The surface that this binder covered was a helical stretch and a neighbouring strand, offering greasy side chains beside polar backbone. It belonged to an HTH AsnC-type domain-containing protein from Pseudomonadota.

The target sequence: MDEYDRKILSVLSIEGRISMTALGERVGLSKTPVTARVKRLEEEGVITGYRATLSASKLGVEHIAFLEVKLSDTREKALDAFNQAVRAIPEVEACHMIAGGFDYLIKVRTSDIFAYRQVLGEQLSRLPNVASTSTYISMQSVVDTAPIDL

The starting design, a 93-residue minibinder: GDDDDEEEEKKAEKIAEELLKELDEIRKENEGNGDKLYRLLFEFIYIQTFEFEFNVKLMIRNGKNDSEEIRRKIEELRRLVKQLKEFVRRQRQ

Predicted starting complex, target first:
């Protein structure tokens, strides 16, 4: 990873639809070498994909709940079962195992509080080994750059 | 035993359903209320109420029921719903 590669990644992280000619001008390379570098970065898995950034507001999915989950069993098998199950819930936008007073922090995106209630009762209820949950509603997203999946 | 846990769960579920019905009545009477504080209070109390039922079921499933904790939470939820009703009543005056 050299200075050209880092600059290419910096530009593409914001302007994913930039032409190879324009990208080359930005980083100080002609079209051919910049195209080769982008292709290599894609093949090596440094660039994992390209996607549109979406408006939660215009899509009607601005409701965000953060869910603290405490498990009754934290042995490796129980963690693996939880991890597998949580990956299957489409409303889950992020899920992190926490080193602290609870075991997982889950970000759930829905259209409103009633949709969230339905997700809690129908989807999150099927997660294995859950001892308790505590929900915190996001009243305002001050900074959030996470991608939205539809 | 198991019979006591089932009776406690059914009692908690019944009370939560009654409170959710009261909250739905408040919501219907306040359709179009754009007050930000009203919306925040309603959502907070609504979540506390339906998550209470969810957590009671988990507590009983895991053998960690605490009847006093359940009673204290029920009284808290009743107080919160009463406070929301009073908040809305004062707004109308």
């Amino acid at each position: 990873m050299d200075e050209y590669d880092r600059k290419i990644l910096s530009v593409l992280s914001i302007e994913g639809r930039i032409s190879m000619t324009a990208l080359g001008e930005r980083v100080g390379l002609s079209k051919t070498p910049v195209t080769a570098r982008v292709k290599r970065l894609e093949e090596e898995g440094v660039i994992t994909g390209y996607r549109a950034t979406l408006s939660a507001s215009k899509l009607g999915v601005e409701h965000i709940a953060f869910l603290e989950v405490k498990l009754s069993d934290t042995r490796e098998k129980a963690l693996d079962a939880f991890n597998q199950a949580v990956r299957a819930i489409p409303e889950v936008e992020a899920c992190h195992m926490i080193a602290g007073g609870f075991d997982y922090l889950i970000k759930v995106r829905t259209s409103d509080i009633f949709a969230y209630r339905q997700v809690l009762g129908e989807q999150l209820s099927r997660l294995p080994n859950v001892a308790s949950t505590s929900t915190y509603i996001s009243m305002q997203s001050v900074v959030d750059t996470a991608p939205i999946d539809l | 035993g198991d019979d006591d846990d089932e009776e406690e769960e059914k009692k908690a579920e019944k009370i939560a359903e009654e409170l959710l019905k009261e909250l739905d009545e408040i919501r219907k009477e306040n359709e179009g209320n754009g007050d930000k504080l009203y919306r925040l209070l309603f959502e907070f109390i609504y979540i506390q109420t339906f998550e209470f039922e969810f957590n009671v079921k988990l507590m009983i499933r895991n053998g960690k029921n605490d009847s006093e904790e359940i009673r204290r939470k029920i009284e808290e939820l009743r107080r919160l719903v009463k406070q929301l009703k009073e908040f809305v009543r004062r707004q109308r005056q």

All the structures here were computer models, and the effects on binding were predicted from them rather than measured.

The binder's second helix made most of the contacts. Its Tyr46, Ile47, Phe50 and Phe54 lay against the target's helical face, from Ile113 to Ser125, while its Glu51 and Asn55 hydrogen-bonded to the target's strand around Thr133. Each design was compared with the best so far, which I'll call the parent sequence. Mutations always refer to the binder.

We begin with Glu43Asp, which was predicted to be harmless. The shorter acid still rested against the target's Ile113, so that contact apparently did not need glutamate's extra length. The parent sequence stayed as it was.

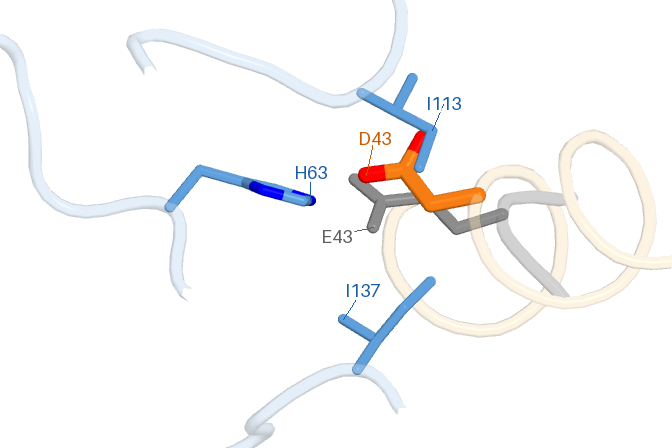
Glu43Asp near the target's His63, Ile113 and Ile137, with the old side chain in gray, the new one in orange and target residues in blue. Dashes in these pictures mark polar contacts in a single prediction; some don't hold up in repeat predictions, and the text doesn't count them.

Reversing the charge with Glu43Lys also left predicted binding about the same. Lysine kept the Ile113 contact, and elsewhere the binder's Glu53 formed a salt bridge with the target's Arg117, to no net benefit. Position 43 seemed indifferent to charge, and lysine was not kept.

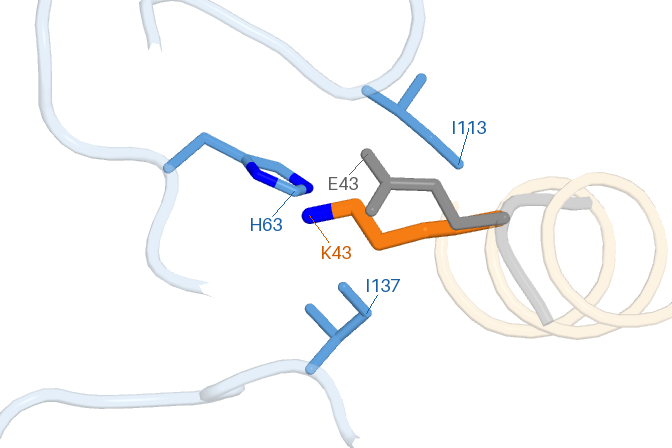
Glu43Lys beside the target's His63, Ile113 and Ile137.

Asn62Asp gave a better predicted binder. Asparagine had hydrogen-bonded to the backbone of the target's Val130, whereas aspartate only grazed Val130 and Ala131. The binder's Arg61 now bonded to that backbone instead. This handover may have helped, though it hardly proves a need for aspartate. The design became the parent sequence.

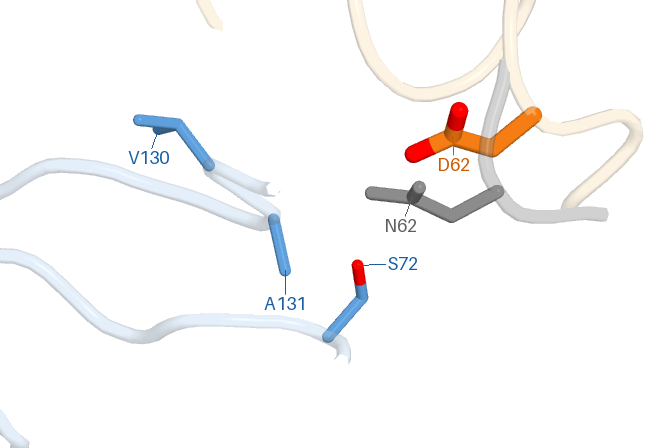
Asn62Asp with the target's Ser72, Val130 and Ala131.

On the first helix, Leu20Lys was predicted to boost binding and was carried forward too. Leucine had just brushed the target's Arg117, and lysine made no lasting contact, so any effect was probably indirect. The binder's Glu43 gained a hydrogen bond to the target's His63, and its Ile47 reached Arg117 and Leu120, while its Phe50 lost touch with Ile113, Tyr116 and Leu120.

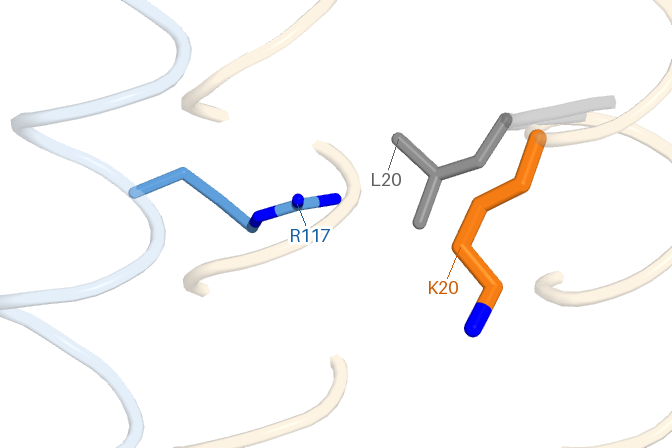
Leu20Lys and the target's Arg117.

Tyr46Arg was predicted to be very harmful. The tyrosine had lain against the target's Ile113, Phe114 and Arg117 and hydrogen-bonded to that arginine. Its replacement put one positive charge beside another. The binder shifted, and its Arg27 and Phe42 lost their hold on Phe114. Repulsion and the missing ring probably both contributed, and the mutation was dropped.

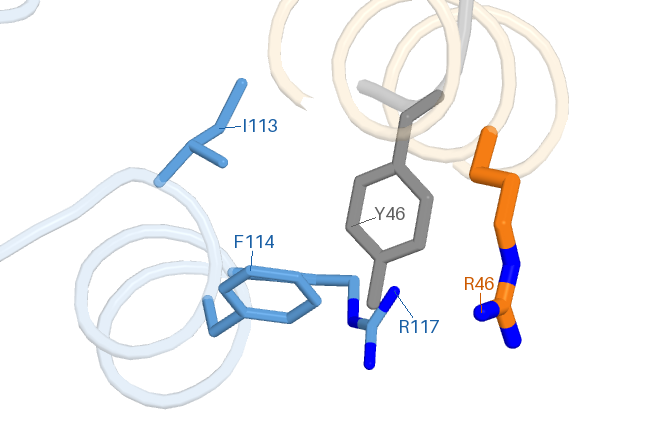
Tyr46Arg facing the target's Ile113, Phe114 and Arg117.

The combination Arg27Ile/Arg39Phe/Tyr46Trp/Phe50Glu made a much poorer predicted binder and was discarded. It could not be placed reliably on the target, so we have only the old contacts to go on. Arg39 had been marginal, but Arg27, Tyr46 and Phe50 had together covered the target's Phe114 and Arg117. Disturbing that cover is a plausible cause, though no single mutation can be blamed.

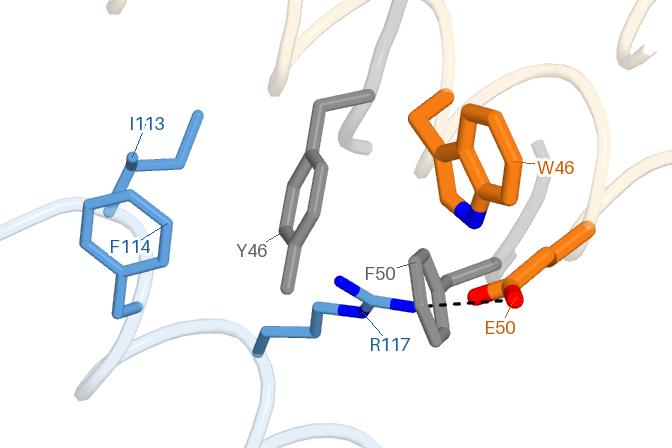
Tyr46Trp and Phe50Glu with the target's Ile113, Phe114 and Arg117.

Ile47Arg, on its own, was predicted to diminish binding sharply, and again no dependable arrangement emerged. Think about where this isoleucine sat: between the target's helix and strand, touching Ile113, Tyr116, Arg117, Leu120, Thr135 and Ile137. A long, charged side chain presumably could not be buried in that largely greasy hollow, especially next to another arginine. Isoleucine stayed.

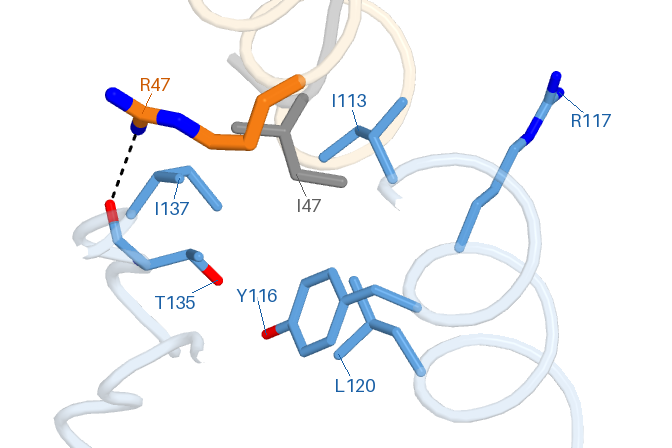
Ile47Arg among the target's Ile113, Tyr116, Arg117, Leu120, Thr135 and Ile137.

Leu40Val was predicted to be neutral and was not adopted. Like leucine, valine leaned on the target's Met139, in a loop at the edge of the site. A smaller hydrophobic group seemed sufficient for that contact.

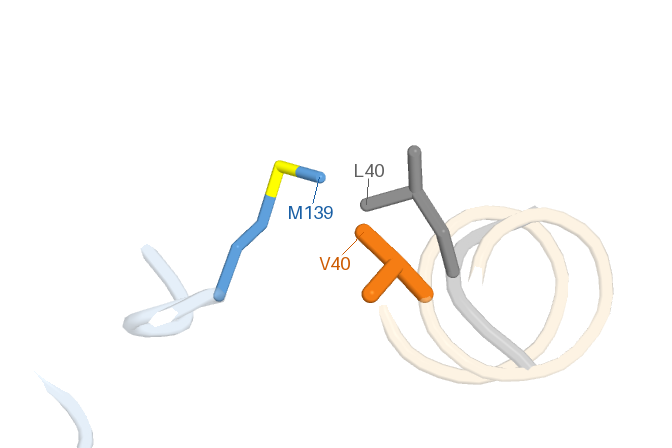
Leu40Val next to the target's Met139.

With Asn55Asp, we had a far poorer predicted binder. Asparagine had sat against the target's Ser132 and hydrogen-bonded to the backbone of Thr133. Aspartate scarcely reached either, and the binder's Glu51 also lost a hydrogen bond to Thr133. The two side chains are almost the same shape, but an amide can donate a hydrogen bond and a carboxylate cannot, which is the likely explanation. Asparagine was retained.

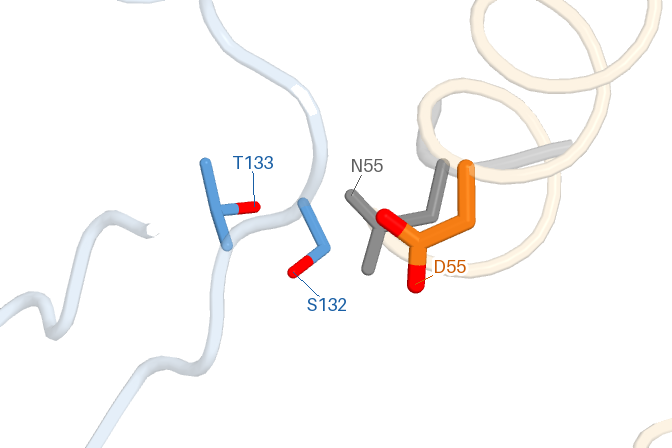
Asn55Asp alongside the target's Ser132 and Thr133.

Asp4Glu/Leu40Tyr/Glu43Asp/Phe50Tyr was predicted to be helpful and became the new parent sequence. Position 4 remained away from the target. The larger Tyr40 spanned the target's Ile137 as well as Met139, Asp43 kept the Ile113 contact but lost the bond to His63, and Tyr50 lay on Arg117 as phenylalanine had. The binder's Gln48 also gained a hydrogen bond to the backbone of the target's Thr135. The wider reach of Tyr40 is an appealing explanation, but the gain belongs to the set as a whole.

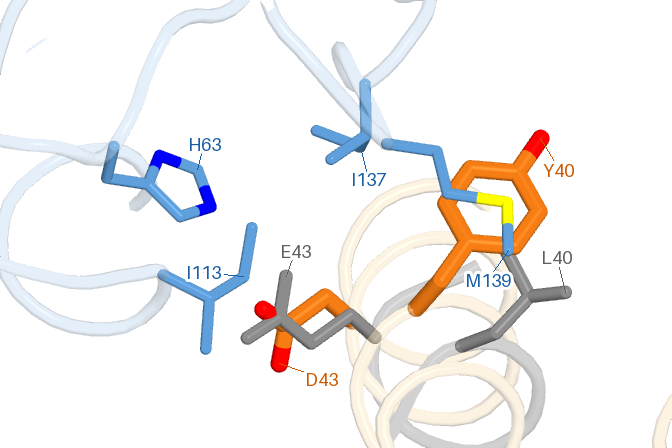
Glu43Asp and Leu40Tyr near the target's His63, Ile113, Ile137 and Met139.

Phe44Met/Ile47Phe/Gln48Asp/Glu51Met was predicted to diminish binding greatly, leaving no trustworthy model of the complex, and was set aside. Phe44 had touched the target's Ile137, Ile47 had filled the hollow, and Gln48 had bonded to the strand. Glu51 had hydrogen-bonded to Thr133 and Thr135 and to the backbone of Ser134 and Thr135, a network that methionine could not reproduce. A ring at 47 may also have been too bulky, but these effects cannot be separated.

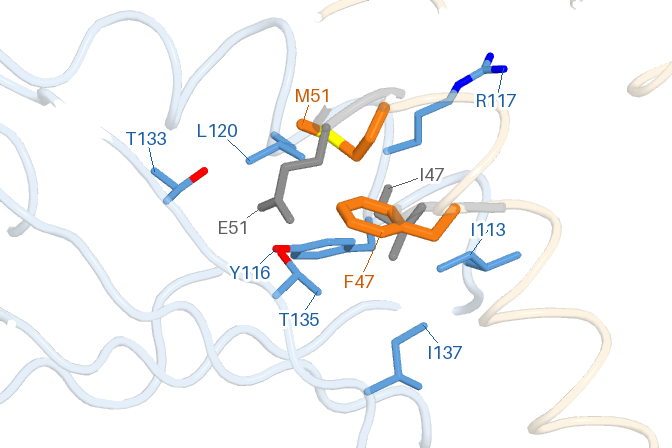
Ile47Phe and Glu51Met with the target's Ile113, Tyr116, Arg117, Leu120, Thr133, Thr135 and Ile137.

Glu25Lys made no appreciable difference to predicted binding. Neither side chain at this first-helix position engaged the target, which probably explains why the charge mattered so little. The parent sequence was unchanged.

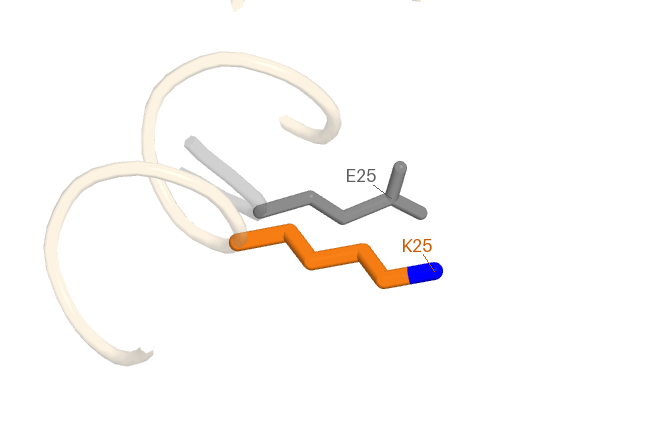
Glu25Lys, with no target residue close enough to be drawn.

Asp62Asn, which restored the starting residue, was predicted to be harmless. Both side chains merely skimmed the target's Ser72, Val130 and Ala131, and asparagine did not recover its old backbone bond. Aspartate was kept, but its earlier advantage apparently depended on the surrounding sequence, or was less firm than it first looked.

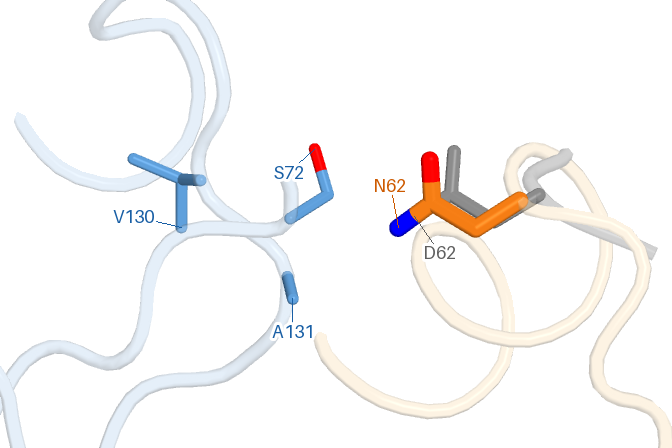
Asp62Asn by the target's Ser72, Val130 and Ala131.

Lys11Glu/Lys20Leu/Phe44Tyr/Ile45Val yielded a poorer predicted binder and was not carried forward. Positions 11, 20 and 45 had no steady contact before or after. Phe44 had rested on the target's Ile137, which tyrosine hardly touched, and the binder's Tyr50 took over Leu120 and Gly121 from its Phe54. The looser contact at 44 might have mattered, as might undoing Leu20Lys.

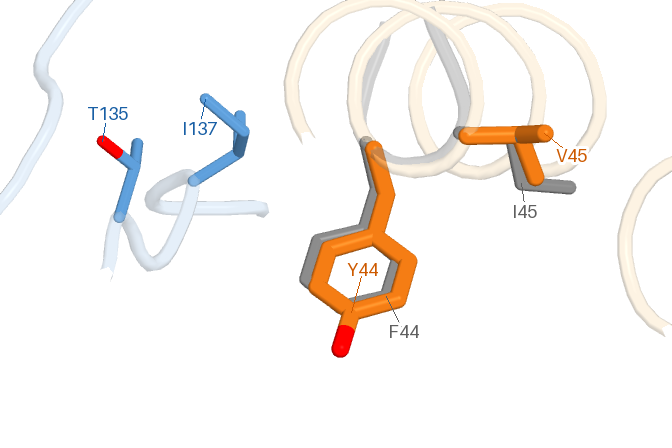
Phe44Tyr and Ile45Val near the target's Thr135 and Ile137.

For Leu37Met/Asp43Ser/Tyr46Gly/Glu51Tyr, the predicted effect was severely harmful, with no convincing placement on the target, and the parent sequence stood. Leu37 had only brushed the target's Met139, and Asp43 had touched Ile113. The likelier culprits were glycine, which removed the ring at 46 and tends to loosen helices, and tyrosine, which replaced the strand-binding carboxylate at 51.

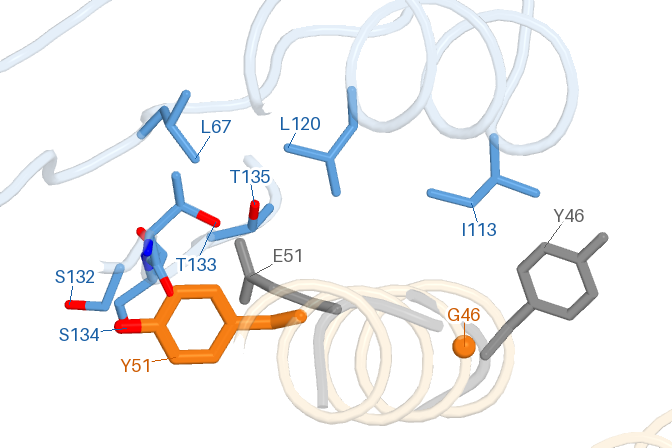
Glu51Tyr and Tyr46Gly, overlaid on the parent's pose, with the target's Leu67, Ile113, Leu120, Ser132, Thr133, Ser134 and Thr135.

Asp43Phe/Tyr46Trp/Tyr50Ser/Phe54Val was a much poorer predicted binder, and its position on the target was likewise uncertain. It added bulk where the binder had met the target's Ile113 and Phe114, while removing the rings that had covered Arg117, Leu120 and Gly121. The binder's helix probably no longer matched the contour of that face, though we cannot say which mutation mattered most.

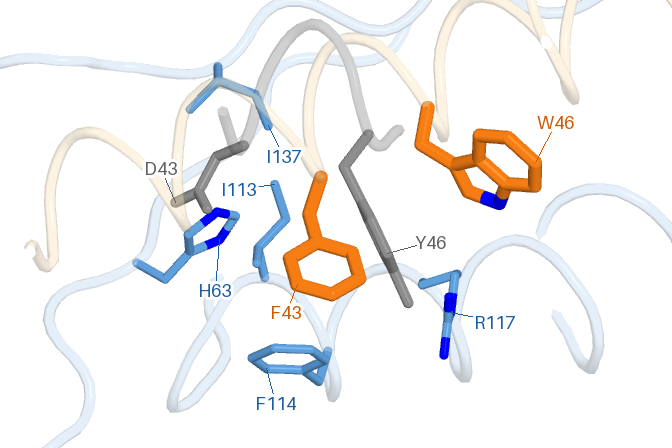
Tyr46Trp and Asp43Phe with the target's His63, Ile113, Phe114, Arg117 and Ile137.

That left the best design as the one carrying Asp4Glu/Leu20Lys/Leu40Tyr/Glu43Asp/Phe50Tyr/Asn62Asp. It was a far better predicted binder than the start, with a confidently modelled interface.

Its sequence: GDDEDEEEEKKAEKIAEELKKELDEIRKENEGNGDKLYRYLFDFIYIQTYEFEFNVKLMIRDGKNDSEEIRRKIEELRRLVKQLKEFVRRQRQ

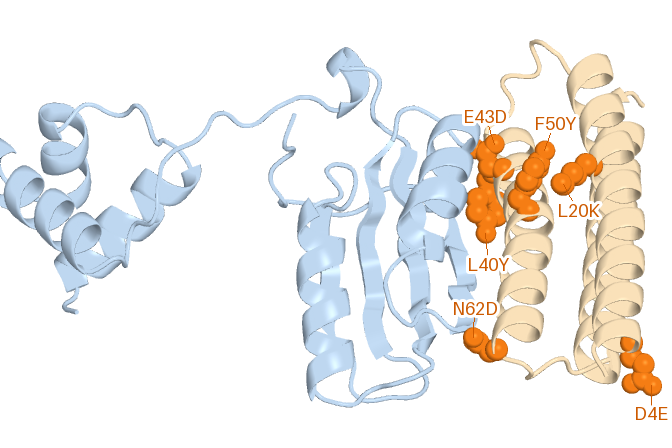
The whole final complex, with the target in pale blue, the binder in pale orange and the side chains that differ from the start as orange spheres.

So what did this target want? The predictions favored a helix with a compact hydrophobic side chain, Ile47, between the target's helix and strand, and with Tyr46 against its Ile113, Phe114 and Arg117. Along the strand they favored hydrogen-bonding partners, with a neutral amide at binder position 55 and, on evidence from combined mutations only, glutamate at 51. In the best model, the binder's Gln48 and Arg61 added backbone bonds, and its aromatic residues at 40, 44, 50 and 54 covered the surrounding surface, although the need for each ring was not established.

There was latitude at binder positions 25, 40, 43 and 62, and lysine was favored over leucine at 20. The predictions argued against arginine at 46 or 47, close to the target's Arg117, against aspartate at 55, and against replacing several central contact residues at once.